User: A proline in a short loop between two strands marks this site on the DprA winged helix domain-containing protein from Neorhizobium sp. S3-V5DH. The binder is an antibody Fv.

Target: MVWTMDRHEDTMTALVNLLRELGTETIDMFDIGVPLVDRGFTQNEIVDAIMMLEHRRFVELIPGNRLRVLKLL

Starting binder: VH: QVQLVQSGAEVKKPGASVKVSCKASGYTNNYYSINWVRQAPGQGLEWMGWIIMYNGGTNYAQKVQGRVTMTADTSTSTAYMDLRSLRSDDTAVYYCARVETLDLFSPDSGMDVWGQGTTVTVSS VL: DIVMTQTPLSLSVTPGQPASISCKSSQSLVNSNGRNYLYWYLQKPGQPPQLLIYEASNRFSGVPDRFSGSGSGTDFTLKISRVEAEDVGIYYCMQNRQDPITFGQGTKVEIK

Structure prediction before any mutation:
Amino acid sequence: MVWTMDRHEDTMTALVNLLRELGTETIDMFDIGVPLVDRGFTQNEIVDAIMMLEHRRFVELIPGNRLRVLKLL
Amino acid sequence: QVQLVQSGAEVKKPGASVKVSCKASGYTNNYYSINWVRQAPGQGLEWMGWIIMYNGGTNYAQKVQGRVTMTADTSTSTAYMDLRSLRSDDTAVYYCARVETLDLFSPDSGMDVWGQGTTVTVSS
Amino acid sequence: DIVMTQTPLSLSVTPGQPASISCKSSQSLVNSNGRNYLYWYLQKPGQPPQLLIYEASNRFSGVPDRFSGSGSGTDFTLKISRVEAEDVGIYYCMQNRQDPITFGQGTKVEIK
């Protein structure tokens, strides 16, 4: 049975929940990618969700393979 | 095979400018920064700043703030460092080095790929 | 700025003997998940720096297992269990916890 929910919305919800759970201003990408892949999301889905938050200025990518949280999610 | 290849050596007079290029090859995306690090003769390593390839964002070391401009051309995968108002103490080897910004599967490995270096000599 | 202090600044080592280099930072390099933003580089004569150790204790791909890194917070150590001729050069610690990225002064290792 295929879920009726959008895979992109599911990925975004999981990403936002994970960022809230981690609760720090600066987060290593490894600490985002590994848990979400373990839950069955693909690399492309995770990257797309990250870049959507970046476009909306909720996060930014910084050197050192890190994500900085700019706004409370 | 990821490589960084820099432009050739430069000899300049005080007050001139130099523009060093750093061409990346073998990389599959633009989610990295190019960091510029210089080394004066017999001295240690000094970070000058970085540019993020995908968006052009920069951060410069305070010592060179106002004299440096870093740019990127994503169509050629080339970063540039333009240092102006050169002084004799700018004589150094200038390195570019890659730092990742988006790798979901590995901890960041720091400056893991370096260019061969570009010697800039500032003398009257 | 985070100041990185290496000791010693110079080492002369008999081939096959161990070497140990200390790096101390003026501020903690630990992130929220317990990882340390501390890196070790070797610059062989006439070459650019090359990465040896990332995040304090992880060997970079292709680095021999005689190299090991340890430490946390502000105190870090690079050890070479048996120094070989190709290990000659200048060793730098680096932090990228925060900008500006800073390096230690370097430790010159040579064979006596």
């Amino acid at each position: 049975m295929v879920w009726t929910m959008d895979r992109h919305e599911d990925t975004m919800t999981a990403l936002v929940n994970l960022l809230r759970e981690l609760g720090t201003e600066t987060i290593d990408m490894f600490d985002i990618g590994v848990p979400l892949v373990d839950r069955g999301f693909t690399q492309n889905e995770i990257v797309d969700a990250i870049m959507m938050l970046e476009h909306r200025r909720f996060v930014e990518l910084i050197p050192g393979n890190r994500l900085r949280v700019l706004k409370l999610l | 095979q990821v490589q960084l290849v820099q432009s050739g050596a430069e000899v300049k007079k005080p007050g001139a400018s130099v523009k060093v290029s750093c061409k990346a090859s073998g990389y599959t995306n633009n989610y990295y920064s190019i960091n510029w690090v210089r080394q004066a003769p017999g001295q240690g390593l000094e970070w000058m700043g970085w540019i993020i390839m995908y968006n052009g964002g920069t951060n410069y070391a305070q010592k060179v703030q106002g004299r440096v401009t870093m740019t990127a051309d994503t169509s050629t995968s080339t970063a540039y460092m333009d240092l102006r108002s050169l002084r004799s103490d700018d004589t150094a080897v200038y390195y570019c080095a890659r730092v990742e910004t988006l790798d979901l599967f590995s901890p960041d490995s720091g400056m893991d790929v370096w260019g061969q270096g570009t010697t800039v000599t500032v003398s009257s | 700025d985070i100041v990185m202090t290496q000791t010693p600044l110079s080492l002369s080592v008999t081939p096959g003997q161990p070497a140990s280099i200390s790096c101390k930072s003026s501020q903690s390099l630990v992130n929220s998940n317990g990882r340390n933003y501390l890196y070790w580089y070797l610059q062989k004569p006439g070459q650019p720096p090359q990465l040896l150790i990332y995040e304090a204790s992880n060997r970079f791909s292709g680095v021999p297992d005689r190299f090991s890194g340890s430490g946390s917070g502000t105190d870090f150590t690079l050890k070479i269990s048996r120094v070989e001729a190709e290990d000659v050069g200048i060793y730098y610690c680096m932090q990228n916890r925060q900008d500006p990225i800073t390096f230690g002064q370097g430790t010159k290792v040579e064979i006596k």

Reply: That is Pro63, next to a largely hydrophobic helical surface. Binder residues carry H: or L: for heavy or light chain, target residues have no prefix, and numbering is sequential along each chain. All structures and outcomes here are computed, not measured. The baseline is the best design so far.

User: In CDR-H3, H:Thr101 touches Ile62, while H:Leu102 lies against Met29, Val47 and Leu61. Do aspartate in place of H:Thr101 and alanine in place of H:Leu102 undermine the baseline?

Reply: Yes, the prediction is far worse, with no reliable pose. Adding charge and removing bulk probably both suit this greasy surface poorly.

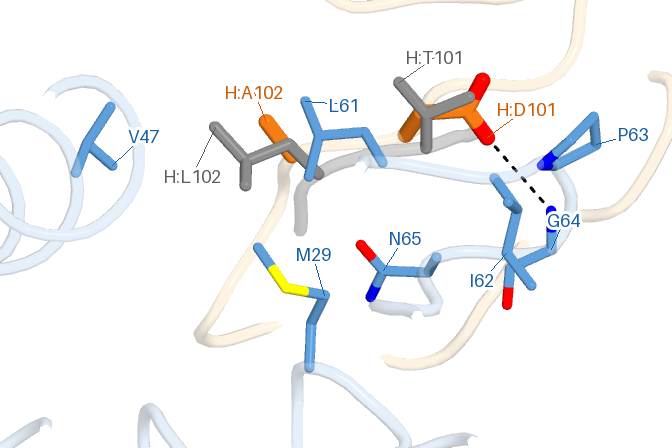
Aspartate at H:101 and alanine at H:102 near Met29, Val47, Leu61 and Ile62, with old side chains gray, new ones orange and target residues blue. In every panel, a dashed line is a polar contact in that particular model; some don't hold up in repeat predictions, and the text doesn't count them.

User: H:Asn55 grazes Glu54, H:Thr101 touches Ile62, and L:Tyr37 contacts Arg66 and hydrogen-bonds to Asp28. Should glycine, asparagine and phenylalanine in their respective places bind worse?

Reply: Yes, much worse in the model, which finds no convincing pose. Losing the tyrosine hydroxyl may contribute.

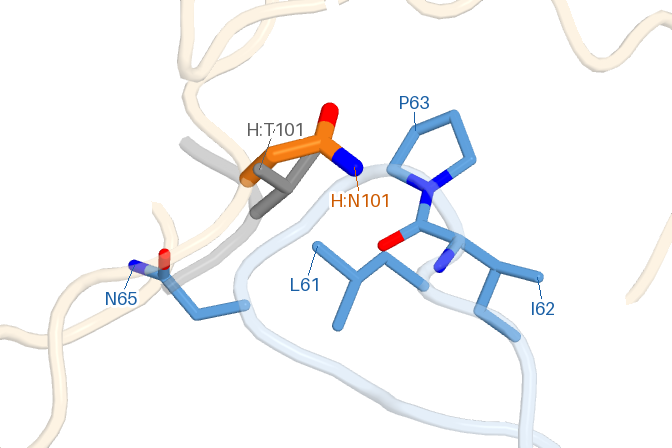
Asparagine at H:101 near Leu61, Ile62 and Pro63.

User: H:Pro107 rests on Phe30. Does glycine there, with arginine in place of L:Tyr37, the partner of Asp28, reduce affinity?

Reply: Yes, predicted affinity falls. The glycine bonds to Asn65 through its backbone. The arginine pairs with Asp28 but sits near Arg66, which loses a bond to L:Asn96. Repulsion or a floppier loop could be responsible.

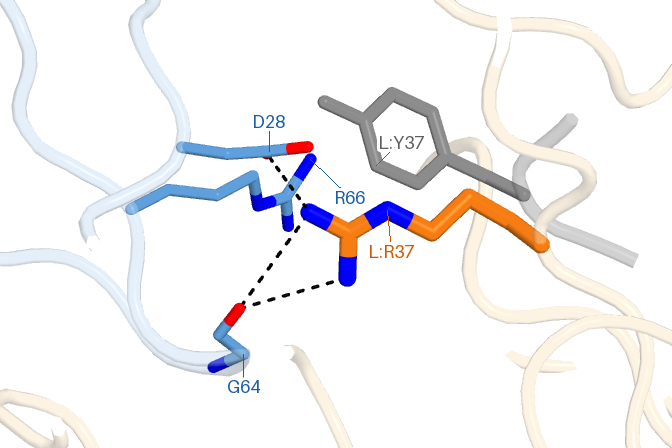
Arginine at L:37 with Asp28, Gly64 and Arg66.

User: H:Tyr31 touches Met51 and Leu61, and L:Asn33 bonds to Asp31. Do lysine in place of H:Tyr31 and phenylalanine in place of L:Asn33 help or harm?

Reply: Neither, by prediction. The pose shifts, with lysine only brushing the target and phenylalanine meeting Phe30 and Val34, so gains may offset losses.

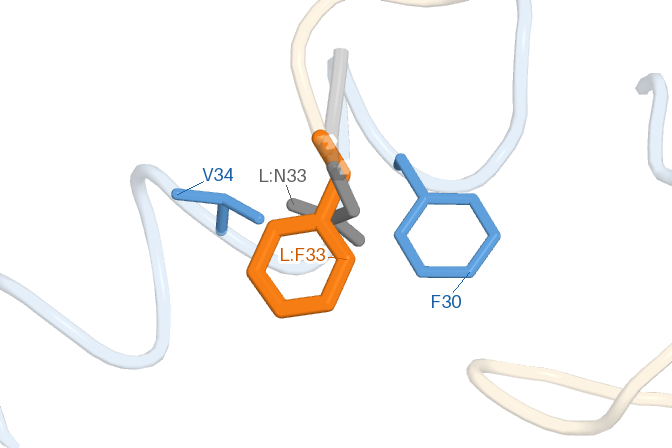
Phenylalanine at L:33 by Phe30 and Val34, the old binder superposed on the new pose.

User: H:Trp50 packs against Pro63, and L:Asn96 hydrogen-bonds to Arg66. Are isoleucine in place of H:Trp50 and aspartate in place of L:Asn96 a gain, a loss or neutral?

Reply: A large predicted loss, without a dependable pose. Aromatic rings stack well on proline, and isoleucine may be a poor substitute.

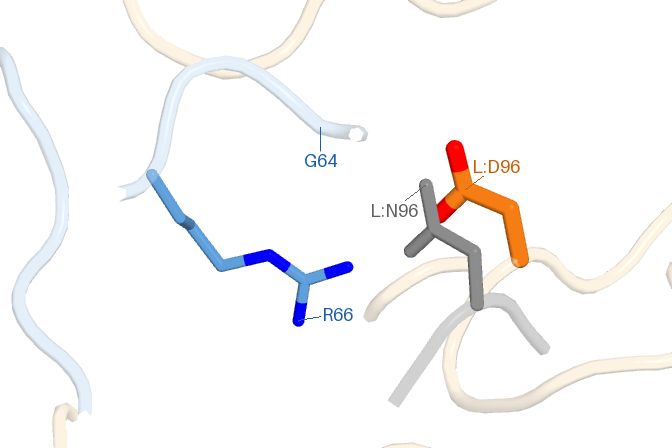
Aspartate at L:96 near Gly64 and Arg66.

User: H:Tyr31 meets Met51 and Leu61, H:Ser106 bonds to Asn65, and L:Asn96 to Arg66. What does valine at both heavy positions, with tryptophan in place of L:Asn96, do?

Reply: It loosens the modelled interaction. Backbone bonds survive and tryptophan reaches Pro63, but a side-chain bond to Arg66 goes and H:Val31 hardly reaches Leu61. Either might matter.

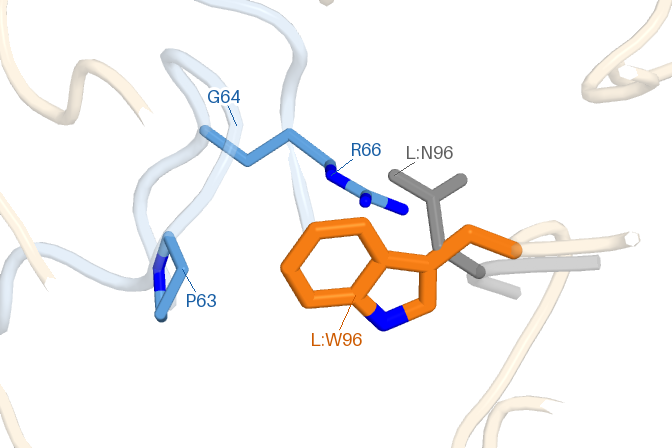
Tryptophan at L:96 with Pro63, Gly64 and Arg66.

User: H:Tyr54 touches Met51 and Leu61 and bonds to Glu54, while H:Glu100 pairs backbones with Gly64 and Asn65. Do histidine in place of H:Tyr54 and asparagine in place of H:Glu100 undermine the baseline?

Reply: No, they are predicted to build on it, and both carry forward. Those hydrogen bonds persist, and H:Asn55 adds one to Glu54. The smaller ring may make room, or shedding a negative charge may help.

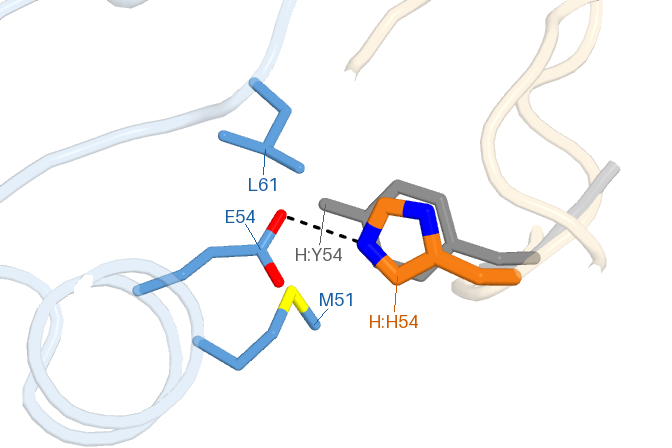
Histidine at H:54 with Met51, Glu54 and Leu61.

User: H:Asp103 bonds to Asn65 through its backbone, and L:Asn33 now bonds to Asp28. Should tyrosine in place of H:Asp103 and arginine in place of L:Asn33 bind worse?

Reply: Yes, predicted binding is far worse. Arginine looks suited to the nearby aspartates, and no trustworthy pose emerges to explain the drop.

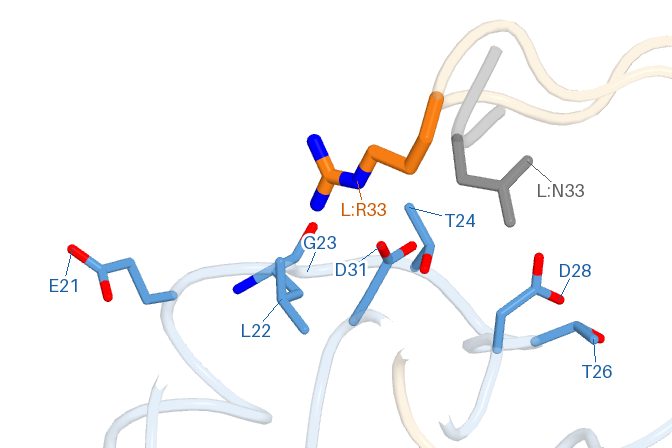
Arginine at L:33 near Thr24, Asp28 and Asp31, superposed on the earlier pose.

User: H:Phe105 covers Gly33, Val37 and Gln43, and L:Ser32 skims Thr24. Do leucine in place of H:Phe105 and glutamine in place of L:Ser32 reduce affinity?

Reply: No, computed affinity rises, and both join the baseline. Leucine contacts Val34, Val37 and Gln43, while the longer glutamine settles against Thr24. Either may improve the fit.

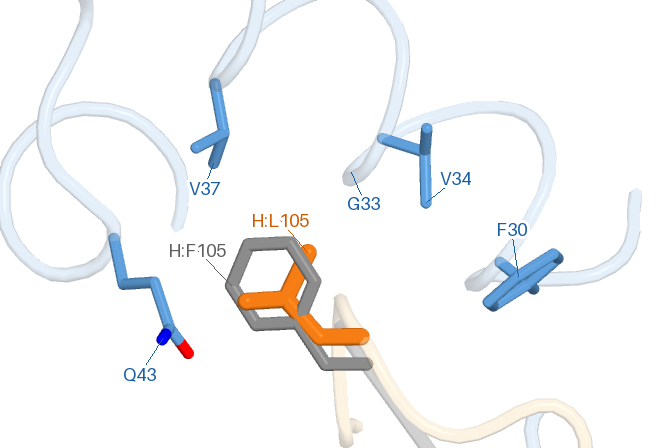
Leucine at H:105 with Val34, Val37 and Gln43.

User: H:Tyr31 now lies on Val47 and Met51, and H:Trp50 on Pro63. Do valine in place of H:Tyr31 and isoleucine in place of H:Trp50 help or harm?

Reply: They harm predicted binding greatly. Both designs with this isoleucine lack a credible pose, whereas the valine earlier allowed one, so suspicion falls on losing the tryptophan.

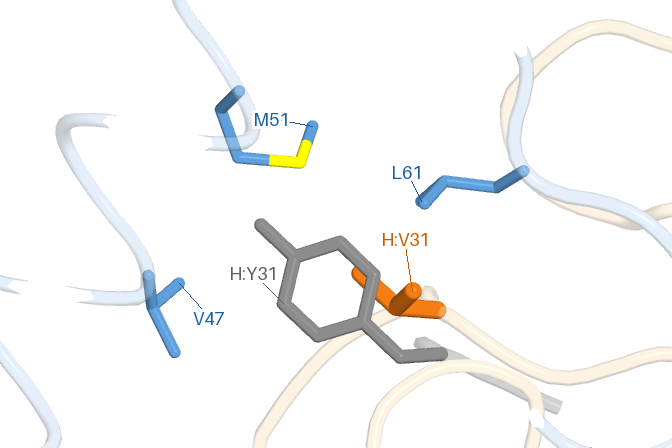
Valine at H:31 near Val47, Met51 and Leu61.

User: H:Thr101 touches Ile62, and L:Asn33 bonds to Asp28. How would you label leucine in place of H:Thr101 with alanine in place of L:Asn33?

Reply: Neutral in the prediction. Leucine spans Leu61, Ile62 and Pro63, and H:Asp108 pairs with Arg66, perhaps compensating for the bond that alanine cannot make.

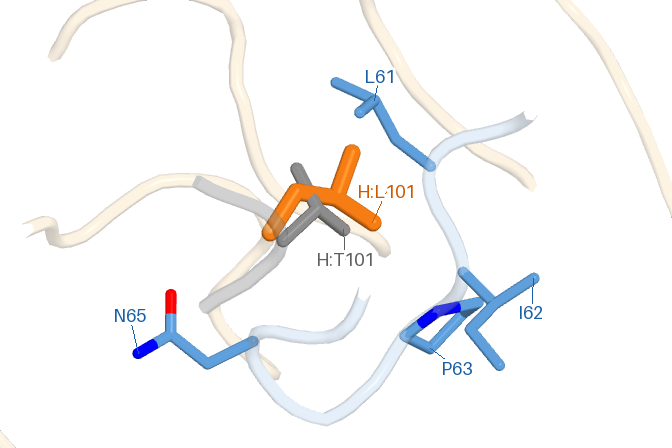
Leucine at H:101 with Leu61, Ile62 and Pro63.

User: H:Leu104 nestles among Gly33, Gln43, Ile46 and Val47, and H:Ser109 touches Gly64. What do lysine in place of H:Leu104 and threonine in place of H:Ser109 do?

Reply: They sharply loosen the predicted interaction, leaving the pose uncertain. Burying a charge in that mostly nonpolar pocket is a likely cost.

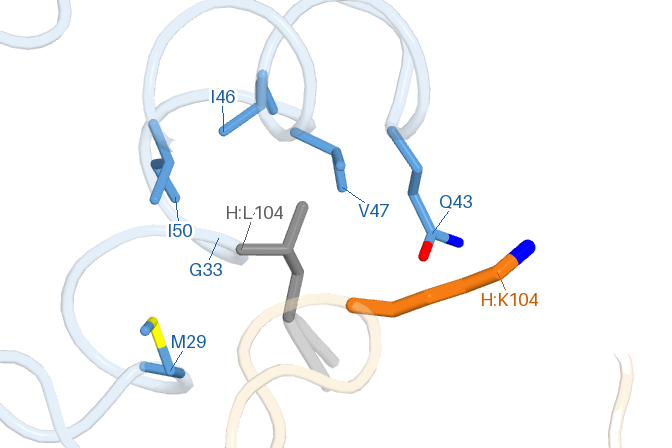
Lysine at H:104 near Gly33, Gln43, Ile46 and Val47, superposed on the earlier pose.

User: H:Tyr31 touches Val47 and Met51, H:Val99 touches Pro63, and H:Thr101 touches Ile62. Do phenylalanine, methionine and valine in their respective places undermine the baseline?

Reply: No, the model has them improving on it, and all three are kept. Phenylalanine holds the same contacts, methionine extends to Gly64, and valine meets Leu61. Dropping hydroxyls beside nonpolar residues plausibly helps, though no edit is isolated.

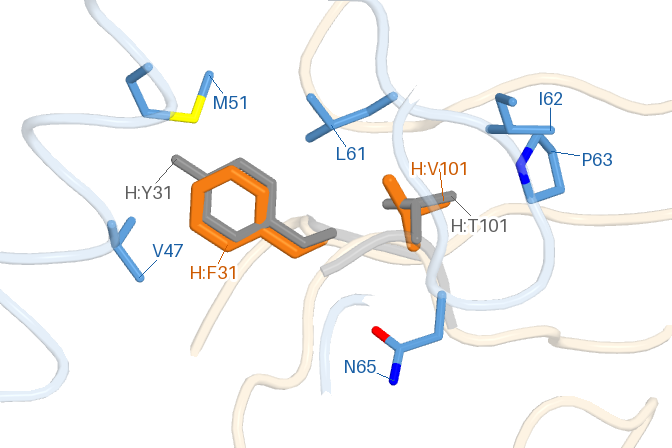
Phenylalanine at H:31 and valine at H:101 with Val47, Met51 and Leu61.

User: H:Val101 sits on Leu61, and H:Leu104 fills the pocket by Ile46 and Val47. Should methionine in place of H:Val101 and asparagine in place of H:Leu104 bind worse?

Reply: Yes, far worse by computation. Methionine spreads over Leu61 to Pro63, and asparagine bonds to Gln43 but leaves Ile46 and Val47. The lost pocket packing probably outweighs these additions.

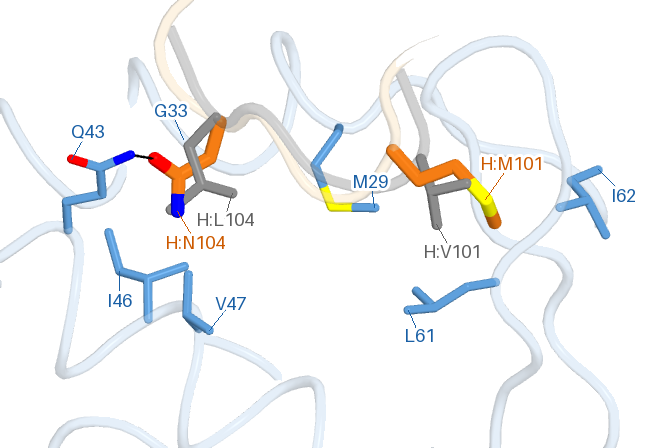
Asparagine at H:104 and methionine at H:101 near Gln43, Val47, Leu61 and Ile62.

User: H:Met99 covers Pro63 and Gly64, and H:Leu105 meets Val34, Val37 and Gln43. Do leucine in place of H:Met99 and serine in place of H:Leu105 reduce affinity?

Reply: No, predicted affinity holds steady. Leucine keeps Pro63, while serine makes only glancing contact, suggesting that packing at H:105 is dispensable.

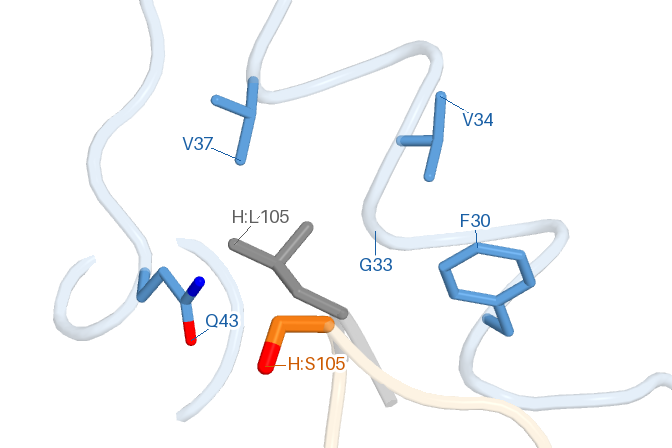
Serine at H:105 near Phe30, Val37 and Gln43.

User: H:Asn100 pairs with Gly64 and Asn65, H:Leu104 occupies its pocket, and H:Leu105 lies on Val34 and Val37. Do threonine, tyrosine and phenylalanine in their respective places help or harm?

Reply: They do substantial predicted harm. Threonine preserves the backbone bonds, but tyrosine loses Ile46 while bonding to Gln43, and phenylalanine scarcely makes contact. The tyrosine may be too bulky.

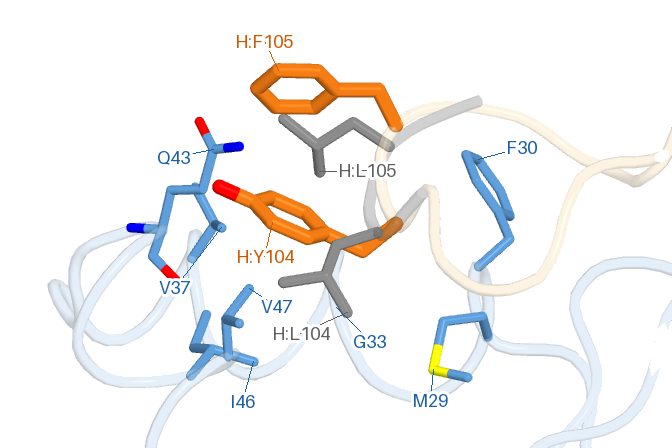
Tyrosine at H:104 and phenylalanine at H:105 near Phe30, Gln43, Ile46 and Val47.

User: H:Leu104 reaches Ile46 and Val47, and L:Tyr37 bonds to Asp28 beside Arg66. Are aspartate in place of H:Leu104 and tryptophan in place of L:Tyr37 a gain, a loss or neutral?

Reply: A large computed loss. Aspartate touches only Gly33, and tryptophan keeps Arg66 but drops the Asp28 bond. Both probably cost something.

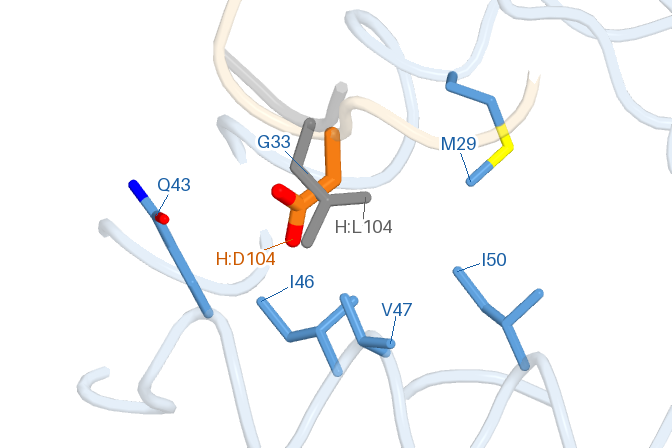
Aspartate at H:104 near Gly33, Gln43, Ile46 and Val47.

User: Which design is best overall, and what does this target want?

Reply: The best combines H:Phe31, H:His54, H:Met99, H:Asn100, H:Val101, H:Leu105 and L:Gln32. It has a confidently modelled interface and is predicted to bind far better than the start.

Final binder: VH: QVQLVQSGAEVKKPGASVKVSCKASGYTNNFYSINWVRQAPGQGLEWMGWIIMHNGGTNYAQKVQGRVTMTADTSTSTAYMDLRSLRSDDTAVYYCARMNVLDLLSPDSGMDVWGQGTTVTVSS VL: DIVMTQTPLSLSVTPGQPASISCKSSQSLVNQNGRNYLYWYLQKPGQPPQLLIYEASNRFSGVPDRFSGSGSGTDFTLKISRVEAEDVGIYYCMQNRQDPITFGQGTKVEIK

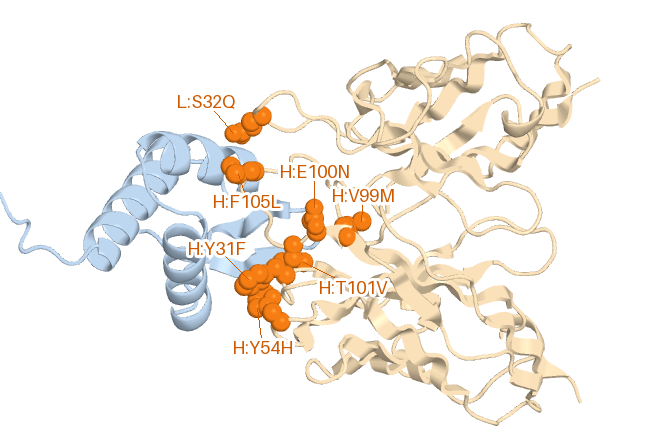
The final complex, target pale blue and binder pale orange, with side chains that differ from the start as orange spheres.

The predictions favor leucines at H:102 and H:104 on the hydrophobic surface around Val47, tryptophan at H:50 against Pro63, and nonpolar side chains at H:31, H:99 and H:101. CDR-H3 backbone bonds hold Gly64 and Asn65. At the polar edges, the favored design has H:His54 and H:Asn55 bonding to Glu54, L:Tyr37 bonding to Asp28, and L:Arg35 pairing with Asp28 and Asp31. H:105 and L:33 appear more forgiving.

The predictions argue against charged, polar or aromatic replacements for H:Leu104, aspartate or asparagine at H:101, and giving up H:Trp50 or L:Tyr37. Since edits always come in groups, each single-position preference remains an inference.